A minibinder for a putative tick nicotinamide N-methyltransferase

The target is a putative nicotinamide N-methyltransferase from Ixodoidea.

Target sequence: MLKSPETHITNGASREGFREFEDSHNSAPEAYAYDSLEEYESYFSKVVVSNSEEARGSSSEVRLCTRALVSGSQPLRTVGGALGLDLGCGPMVQFPLLLTSNVECMVLAHYFDQTKTIIQGWLKDDQDNVLNLNDMLASAATLADKPGNALKEQLKSCVADVVSCDLLNREKGHFLPEKYDQNDTFDVVVTSLLLEAVIPDLDTYTKVIKRIQGLLKRRGHLLMNGVLGMTHWDTKAGRFNCVTLTKESLEKVLRDCGFLDLEWTIVDREYFHSVSDYAKSFLLLARKP

Starting binder sequence: MERVKVKDPNDQDVQDLMDEVYDHAENGEFDEAMDKLYELLDFSYGNDLSEETIQDVGAVMNQLLGYFTKQGQLEKAAAIMLQIQLFDMYFDQ

The two are predicted to dock like this:
């Protein structure tokens, strides 16, 4: 049923709903296929947990979970150490900025050379930088309760390198430059909307998660921000199919790869636009024993 | 907020949507601001806007990220951050 990306994707961005997997006992990671959007959302609504306390004048438990995780709640305060790795797809600096107080050094790894150049220029205050990251800095500064200039200077002193990564490198274990592609190296790895967007199937996803686990030191953490229920996303060049994650399938992958102490925040999708059919977004913290 | 102005004279229709987003946000009508932002995104994906105009829309989203964070609207701020990532993936590819 899947088609190659279409040349009309810019006009084909219609409001598509959540896609269901076919009921196939033997073909996909069936344990986590959803029978309906209602079942998916019902399961999700029961996840507001652990780092969520009773609202402080708020009516939403999801809001408390998001606020606690973003504001540096106790789980995030235990995440850090000497060296962190950020695996990014676009020029997103929010997580590096929020983690800069928790790590001594950080490597920023990006799939596209253009993104790498943009981030390098921004860190050097290059006036010719086409993408202005200062509003994202202002948001992170508010969350960190710091002046924006101070937070940016802290990040600049923390960033050891900005490098390329190639998650789809067919050669085993080499998606980072060899200098950084070493076992038991990082105290924390953070990734945001990268893995499920570029990796085509769960077997390949599992291999990447296993490599990330190998890069982590013992007692290190993986911090993931992403989406659930996504079957595709669009660019101007075409539609790309992607691995569809569920809470259950991602938990199984993480546990099979040796991660423990999974802590979730899951947020309902409010916007149903045709550029992607994701159902929920998530923040996940996992520990390497 | 210092409002972003659409720079490309050929894309001035976008300005009305941007102004409505700002009006709602500044009046504390955060749900309405998000609904209008989603309408602005629909328009941006559904029309052949110039790269300069797409950058102007991106700037609005980044401003809202900062503004909603400051106003304690953290769930909406997280939603905007996700939409910034999807927007960048769509247009930067």
């Amino acid at each position: 049923m899947l088609k190659s990306p279409e040349t009309h994707i810019t006009n084909g961005a219609s409001r598509e709903g959540f896609r269901e997997f076919e009921d196939s006992h033997n073909s996909a990671p069936e344990a986590y296929a959803y029978d309906s959007l209602e079942e998916y959302e019902s399961y999700f609504s029961k996840v507001v947990v652990s780092n969520s306390e009773e609202a402080r004048g708020s009516s939403s438990e999801v809001r408390l979970c998001t606020r606690a995780l973003v504001s540096g709640s106790q789980p995030l305060r235990t995440v850090g150490g000497a060296l962190g790795l950020d695996l990014g797809c676009g020029p997103m600096v929010q997580f590096p900025l929020l983690l800069t107080s928790n790590v001594e050094c950080m490597v920023l790894a990006h799939y596209f050379d253009q993104t790498k150049t943009i981030i390098q220029g921004w860190l050097k205050d290059d006036q010719d930088n086409v993408l202005n990251l200062n509003d994202m800095l202002a948001s992170a500064a508010t969350l960190a309760d710091k002046p924006g200039n101070a937070l940016k200077e802290q990040l600049k002193s923390c960033v050891a390198d900005v490098v390329s990564c190639d998650l789809l490198n067919r050669e085993k274990g080499h998606f980072l430059p060899e200098k950084y592609d070493q076992n038991d190296t990082f105290d924390v790895v953070v990734t945001s909307l990268l893995l499920e967007a570029v990796i085509p199937d769960l077997d390949t996803y599992t291999k990447v998660i296993k490599r990330i686990q190998g890069l982590l030191k013992r007692r290190g953490h993986l911090l993931m921000n992403g989406v659930l229920g996504m079957t595709h996303w669009d660019t101007k060049a075409g539609r790309f199919n992607c691995v569809t994650l569920t809470k259950e399938s991602l938990e199984k992958v993480l546990r099979d790869c040796g991660f423990l102490d999974l802590e979730w925040t899951i947020v309902d999708r409010e916007y149903f636009h045709s550029v992607s059919d994701y159902a929920k977004s998530f923040l996940l913290l996992a520990r390497k024993p | 907020m210092e409002r972003v102005k659409v720079k490309d004279p050929n894309d001035q229709d976008v300005q009305d949507l941007m102004d409505e987003v700002y009006d709602h946000a500044e009046n504390g009508e955060f749900d309405e601001a998000m609904d209008k932002l989603y309408e602005l995104l629909d328009f941006s994906y559904g029309n052949d806007l110039s790269e300069e105009t797409i950058q102007d829309v991106g700037a609005v989203m980044n401003q809202l990220l900062g503004y909603f964070t400051k106003q304690g609207q953290l769930e909406k701020a997280a939603a905007i951050m996700l939409q910034i990532q999807l927007f960048d993936m769509y247009f930067d590819q």

All structures and outcomes described here are computed predictions, and none has been tested by experiment.

With leucine 86 changed to arginine in helix 4, the binder is predicted to underperform the starting design. Neither version can be placed reliably on the target, so contacts cannot explain the difference. The starting design remains the current lead.

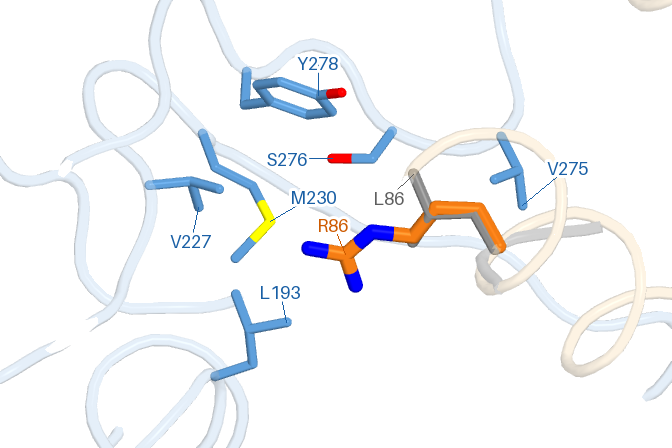
Leucine 86 (gray) to arginine (orange), with the old binder laid onto the new pose near target Leu193, Val227 and Tyr278 (blue). Throughout, dashed lines are the polar contacts of just the one model drawn; the text follows the consensus of the predictions, so the two can differ.

Mutating aspartate 42 to tryptophan in helix 2 gives a complex predicted to be looser than that of the current lead. The binder's position is again uncertain, leaving the cause open, and Asp42 stays.

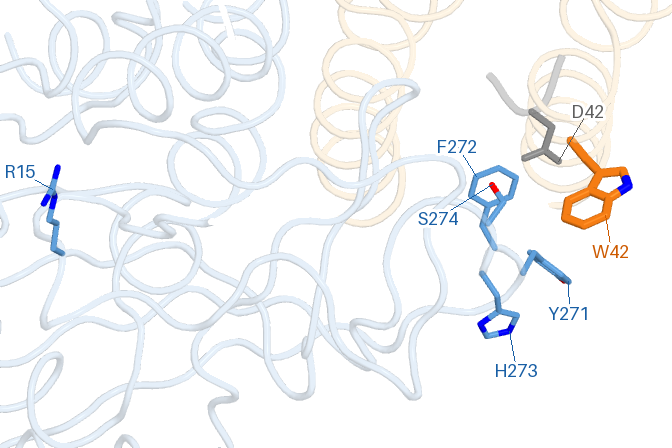
Aspartate 42 to tryptophan, with target Tyr271, Phe272 and His273.

The design changing glutamine 93 to asparagine, at the binder's C-terminus, is expected to engage the target about as strongly as the current lead. The shorter amide brings no dependable pose to interpret and is not adopted.

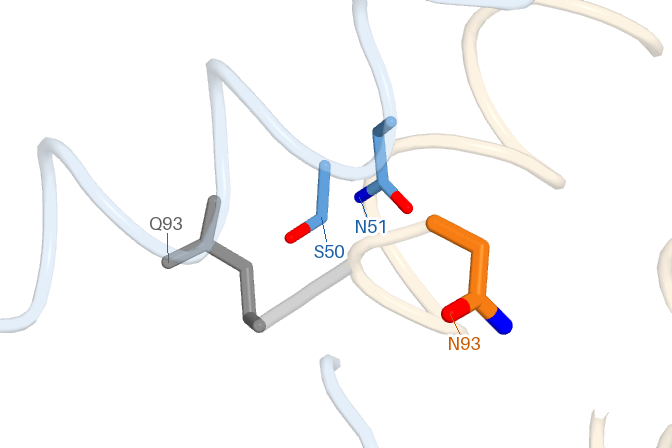
Glutamine 93 to asparagine, with the old binder laid onto the new pose near target Ser50 and Asn51.

Leucine 86 to phenylalanine improves predicted binding and is kept. The binder now takes a defined position, with Phe86 against target Leu193, Val227, Met230, Val275, Ser276 and Tyr278. A broad aromatic ring probably fills this largely nonpolar pocket better than leucine, while the cost of burying a charge could explain the result with arginine.

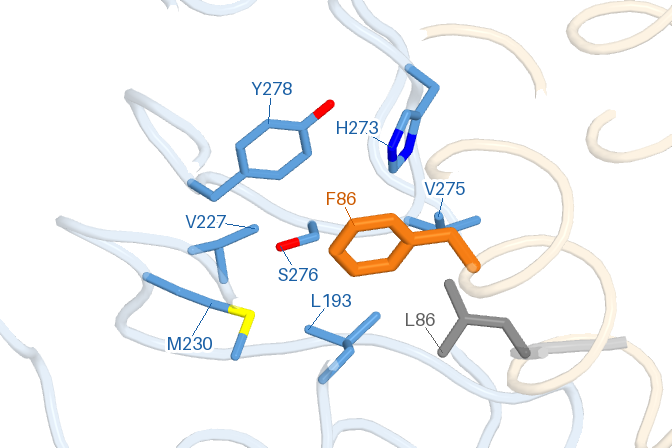
Leucine 86 to phenylalanine, with target Leu193, Val227, Met230 and Tyr278.

When methionine 81 in helix 4 is mutated to aspartate, binding is predicted to weaken sharply. Met81 lies against target Met92 and Gln94, whereas the aspartate design has no reliable pose. A short carboxylate probably forfeits that packing and is costly to strip of water. Met81 stays.

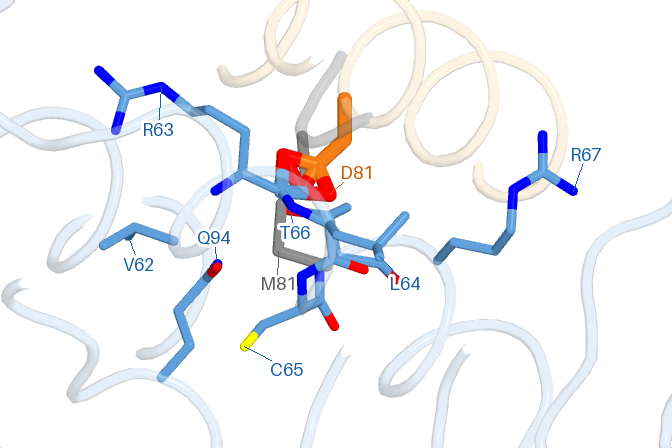
Methionine 81 to aspartate, with target Val62, Thr66 and Gln94.

For methionine 89 to valine, also in helix 4, the modelled interface is worse than the current lead's. Met89 reaches target Leu193 and Trp233, but with valine the binder's placement becomes uncertain. Both side chains are nonpolar, which suggests that reach matters, although valine's lower helix propensity may contribute. The mutation is dropped.

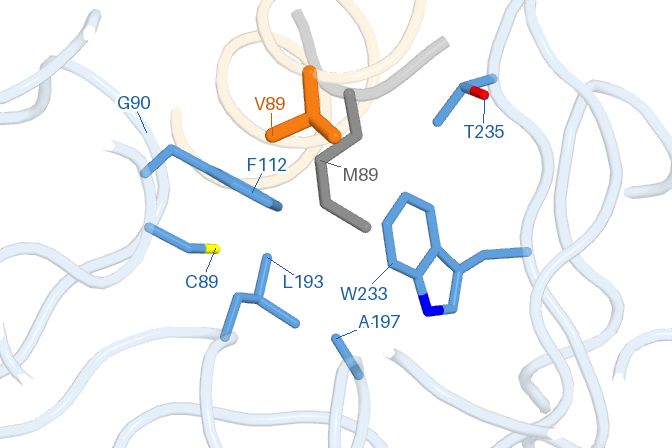
Methionine 89 to valine, with target Cys89, Leu193 and Trp233.

With tyrosine 38 changed to phenylalanine in helix 2, the binder is predicted to fall short of the current lead. The ring still meets target Tyr271 and adds Phe272 and His273, but the hydrogen bond to target Glu270 disappears. The pose shifts, and binder Leu41 and Asp42 lose their hold on target Tyr271. New contacts elsewhere apparently do not make up for the missing hydroxyl, so Tyr38 stays.

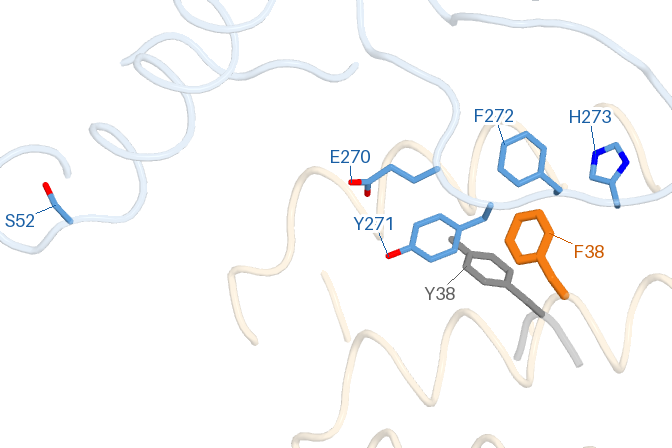
Tyrosine 38 to phenylalanine, with target Glu270, Tyr271, Phe272 and His273.

Mutating phenylalanine 86 to glycine gives a complex predicted to be far looser, and the mutation is rejected. No side chain remains to fill the target pocket around Leu193 and Tyr278, and the defined pose is lost. Glycine may also destabilize the helix, but together the variants at this position point to a need for nonpolar bulk.

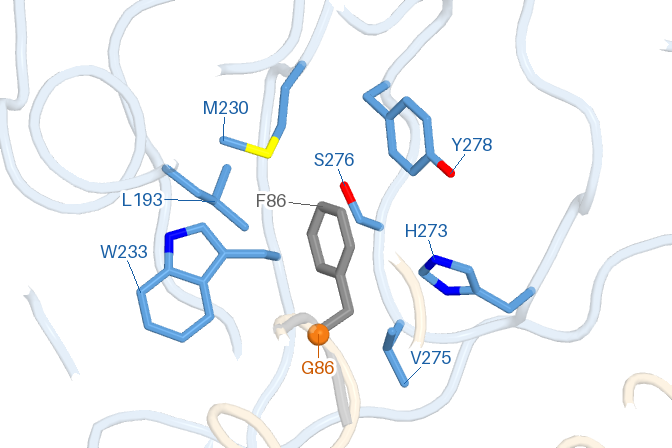
Phenylalanine 86 to glycine, with the variant laid onto the earlier pose near target Leu193, Met230 and Tyr278.

The design changing alanine 78 to serine in helix 4 is expected to bind about as strongly as the current lead. Alanine grazes target Thr66, and serine only brushes Cys65, Thr66 and Leu69. The pose shifts, parting binder Leu65 from target Ser139. So light a contact at position 78 seems to tolerate either small residue, and Ala78 is retained.

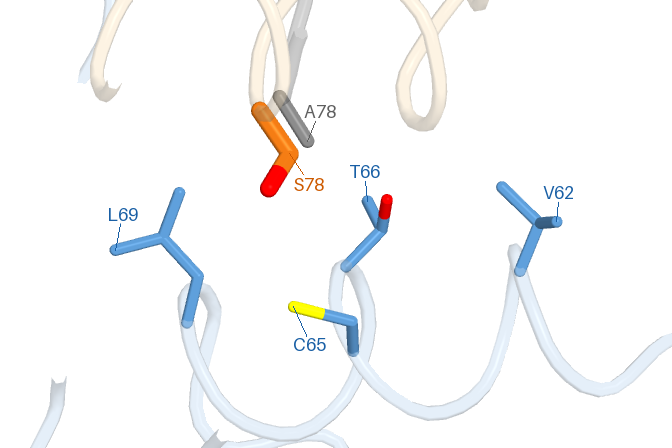
Alanine 78 to serine, with target Cys65, Thr66 and Leu69.

Aspartate 92 to phenylalanine, in the binder's terminal loop, improves predicted binding and joins Phe86 in the current lead. Aspartate only skims target Leu2, Lys3 and Ser4, and phenylalanine finds no consistent partner. As the pose shifts, binder Gln93 meets target Phe112, while binder Glu75 loses its salt bridge to target Arg63. These contacts do not clearly explain the gain.

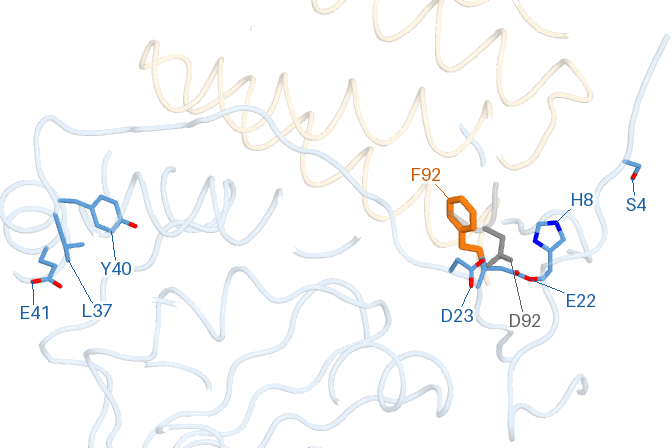
Aspartate 92 to phenylalanine, with target Ser4, His8, Leu37 and Tyr40.

When glycine 66 in helix 3 is mutated to leucine, binding is expected to strengthen, and the mutation is carried forward. Glycine hardly reaches target Ser139, whereas leucine rests against both Ala138 and Ser139. In the adjusted pose, binder Leu65 meets target Met136 and binder Thr69 hydrogen-bonds to Ser139, although binder Gln85 loses its bond to target Ser192. Added packing and a steadier helix may both help.

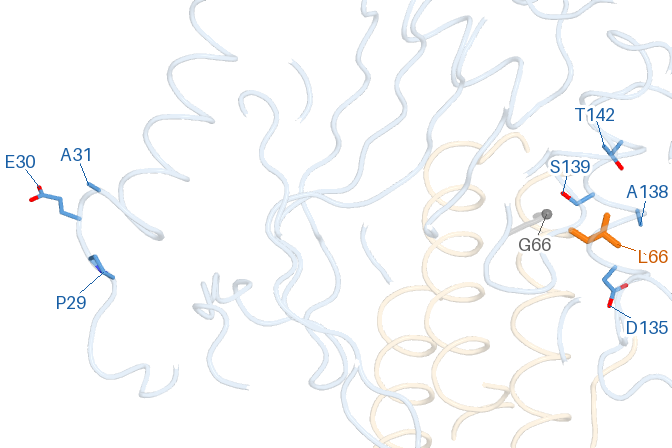
Glycine 66 to leucine, with target Asp135, Ala138 and Ser139.

For threonine 69 to phenylalanine, one turn further along helix 3, the modelled interface is far worse than the current lead's. Threonine hydrogen-bonds to target Ser139 and fits against Ser139, Thr142 and Leu143, of which phenylalanine keeps only Leu143. Binder Leu65 and Leu66 also lose contacts, despite gains elsewhere. The ring is probably too bulky for this partly polar site, and Thr69 stays.

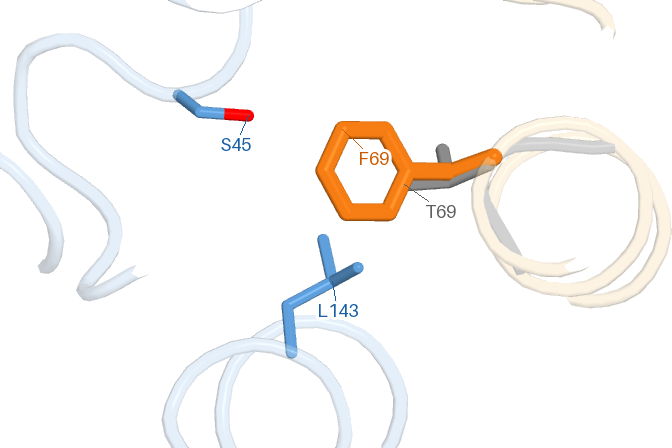
Threonine 69 to phenylalanine, with the old binder laid onto the new pose near target Ser45 and Leu143.

The design changing phenylalanine 91 to isoleucine, at the end of helix 4, is predicted to engage the target much less strongly and is set aside. Phe91 lies against target Lys236, while isoleucine makes no lasting contact. The binder shifts, forming some new contacts but separating its Asp42 and Gln83 from target Tyr271 at the side-chain level. A flat ring may suit the long, cationic lysine better than a branched aliphatic group does.

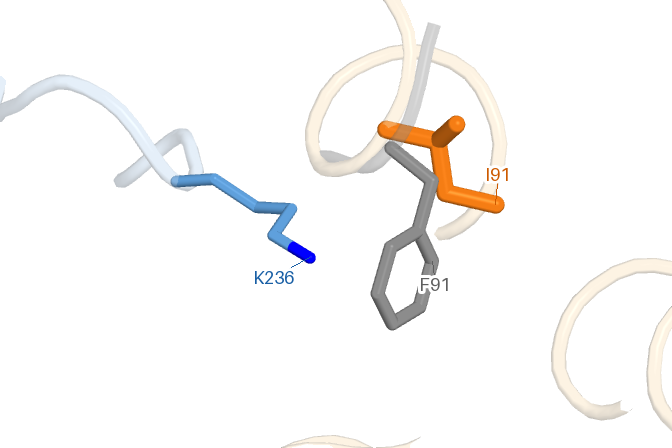
Phenylalanine 91 to isoleucine, with target Lys236.

Aspartate 88 to tyrosine in helix 4 improves predicted binding and is kept. Aspartate contacts only target Pro91, while tyrosine also covers Met92, Leu131 and Leu133. An aromatic ring plausibly suits this hydrophobic patch better than a carboxylate. The pose adjusts too, bringing binder Leu66, Leu74 and Glu75 against target Asp135, Arg63 and Ser59, respectively.

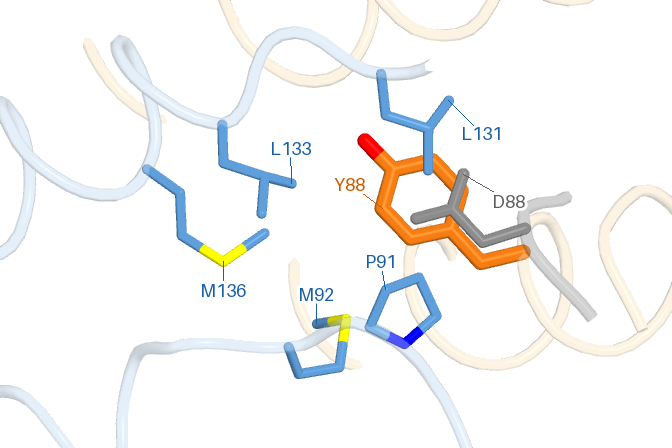
Aspartate 88 to tyrosine, with target Pro91, Met92, Leu131 and Leu133.

The best design of the series combines glycine 66 to leucine, leucine 86 to phenylalanine, aspartate 88 to tyrosine and aspartate 92 to phenylalanine. It is predicted to bind far better than the starting design, through a confidently modelled interface.

Final binder sequence: MERVKVKDPNDQDVQDLMDEVYDHAENGEFDEAMDKLYELLDFSYGNDLSEETIQDVGAVMNQLLLYFTKQGQLEKAAAIMLQIQFFYMYFFQ

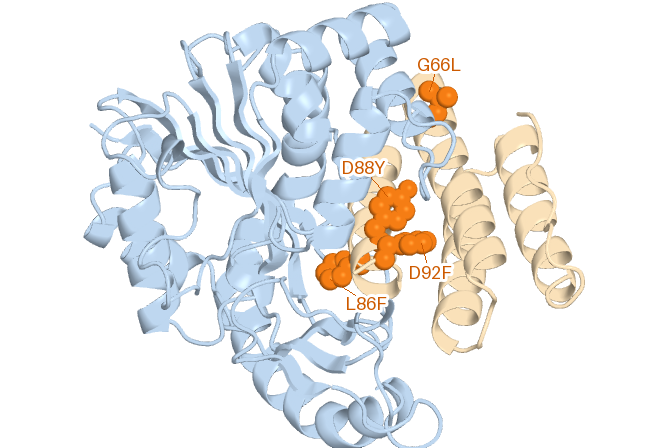
The final complex, with the target pale blue, the binder pale orange and side chains that differ from the start as orange spheres.

The predictions favor a binder whose helix 4 presents large, mostly nonpolar side chains. Phe86 fills the target pocket around Leu193 and Tyr278, Tyr88 covers the patch around Pro91 and Leu131, and the binder's long Met81 and Met89 reach target Met92 and Trp233, respectively. Phenylalanine is also favored at binder positions 91 and 92, for less certain reasons: in the final complex Phe92 meets target Val130 and Leu131, while Phe91 is no longer among the contacting residues.

On the other helices, the predictions favor leucine at 66 and hydroxyl-bearing residues at two sites, Thr69 beside target Ser139 and Tyr38 beside target Glu270 and Tyr271. Binder Asp42 adds hydrogen bonds to Tyr271. They disfavor aspartate at 81, arginine or glycine at 86, beta-branched replacements at 89 and 91, bulky rings at 42 and 69, and loss of the hydroxyl at 38. Hydrophobic bulk appears to help where the target offers a matching surface, and to hurt where it displaces a hydrogen bond.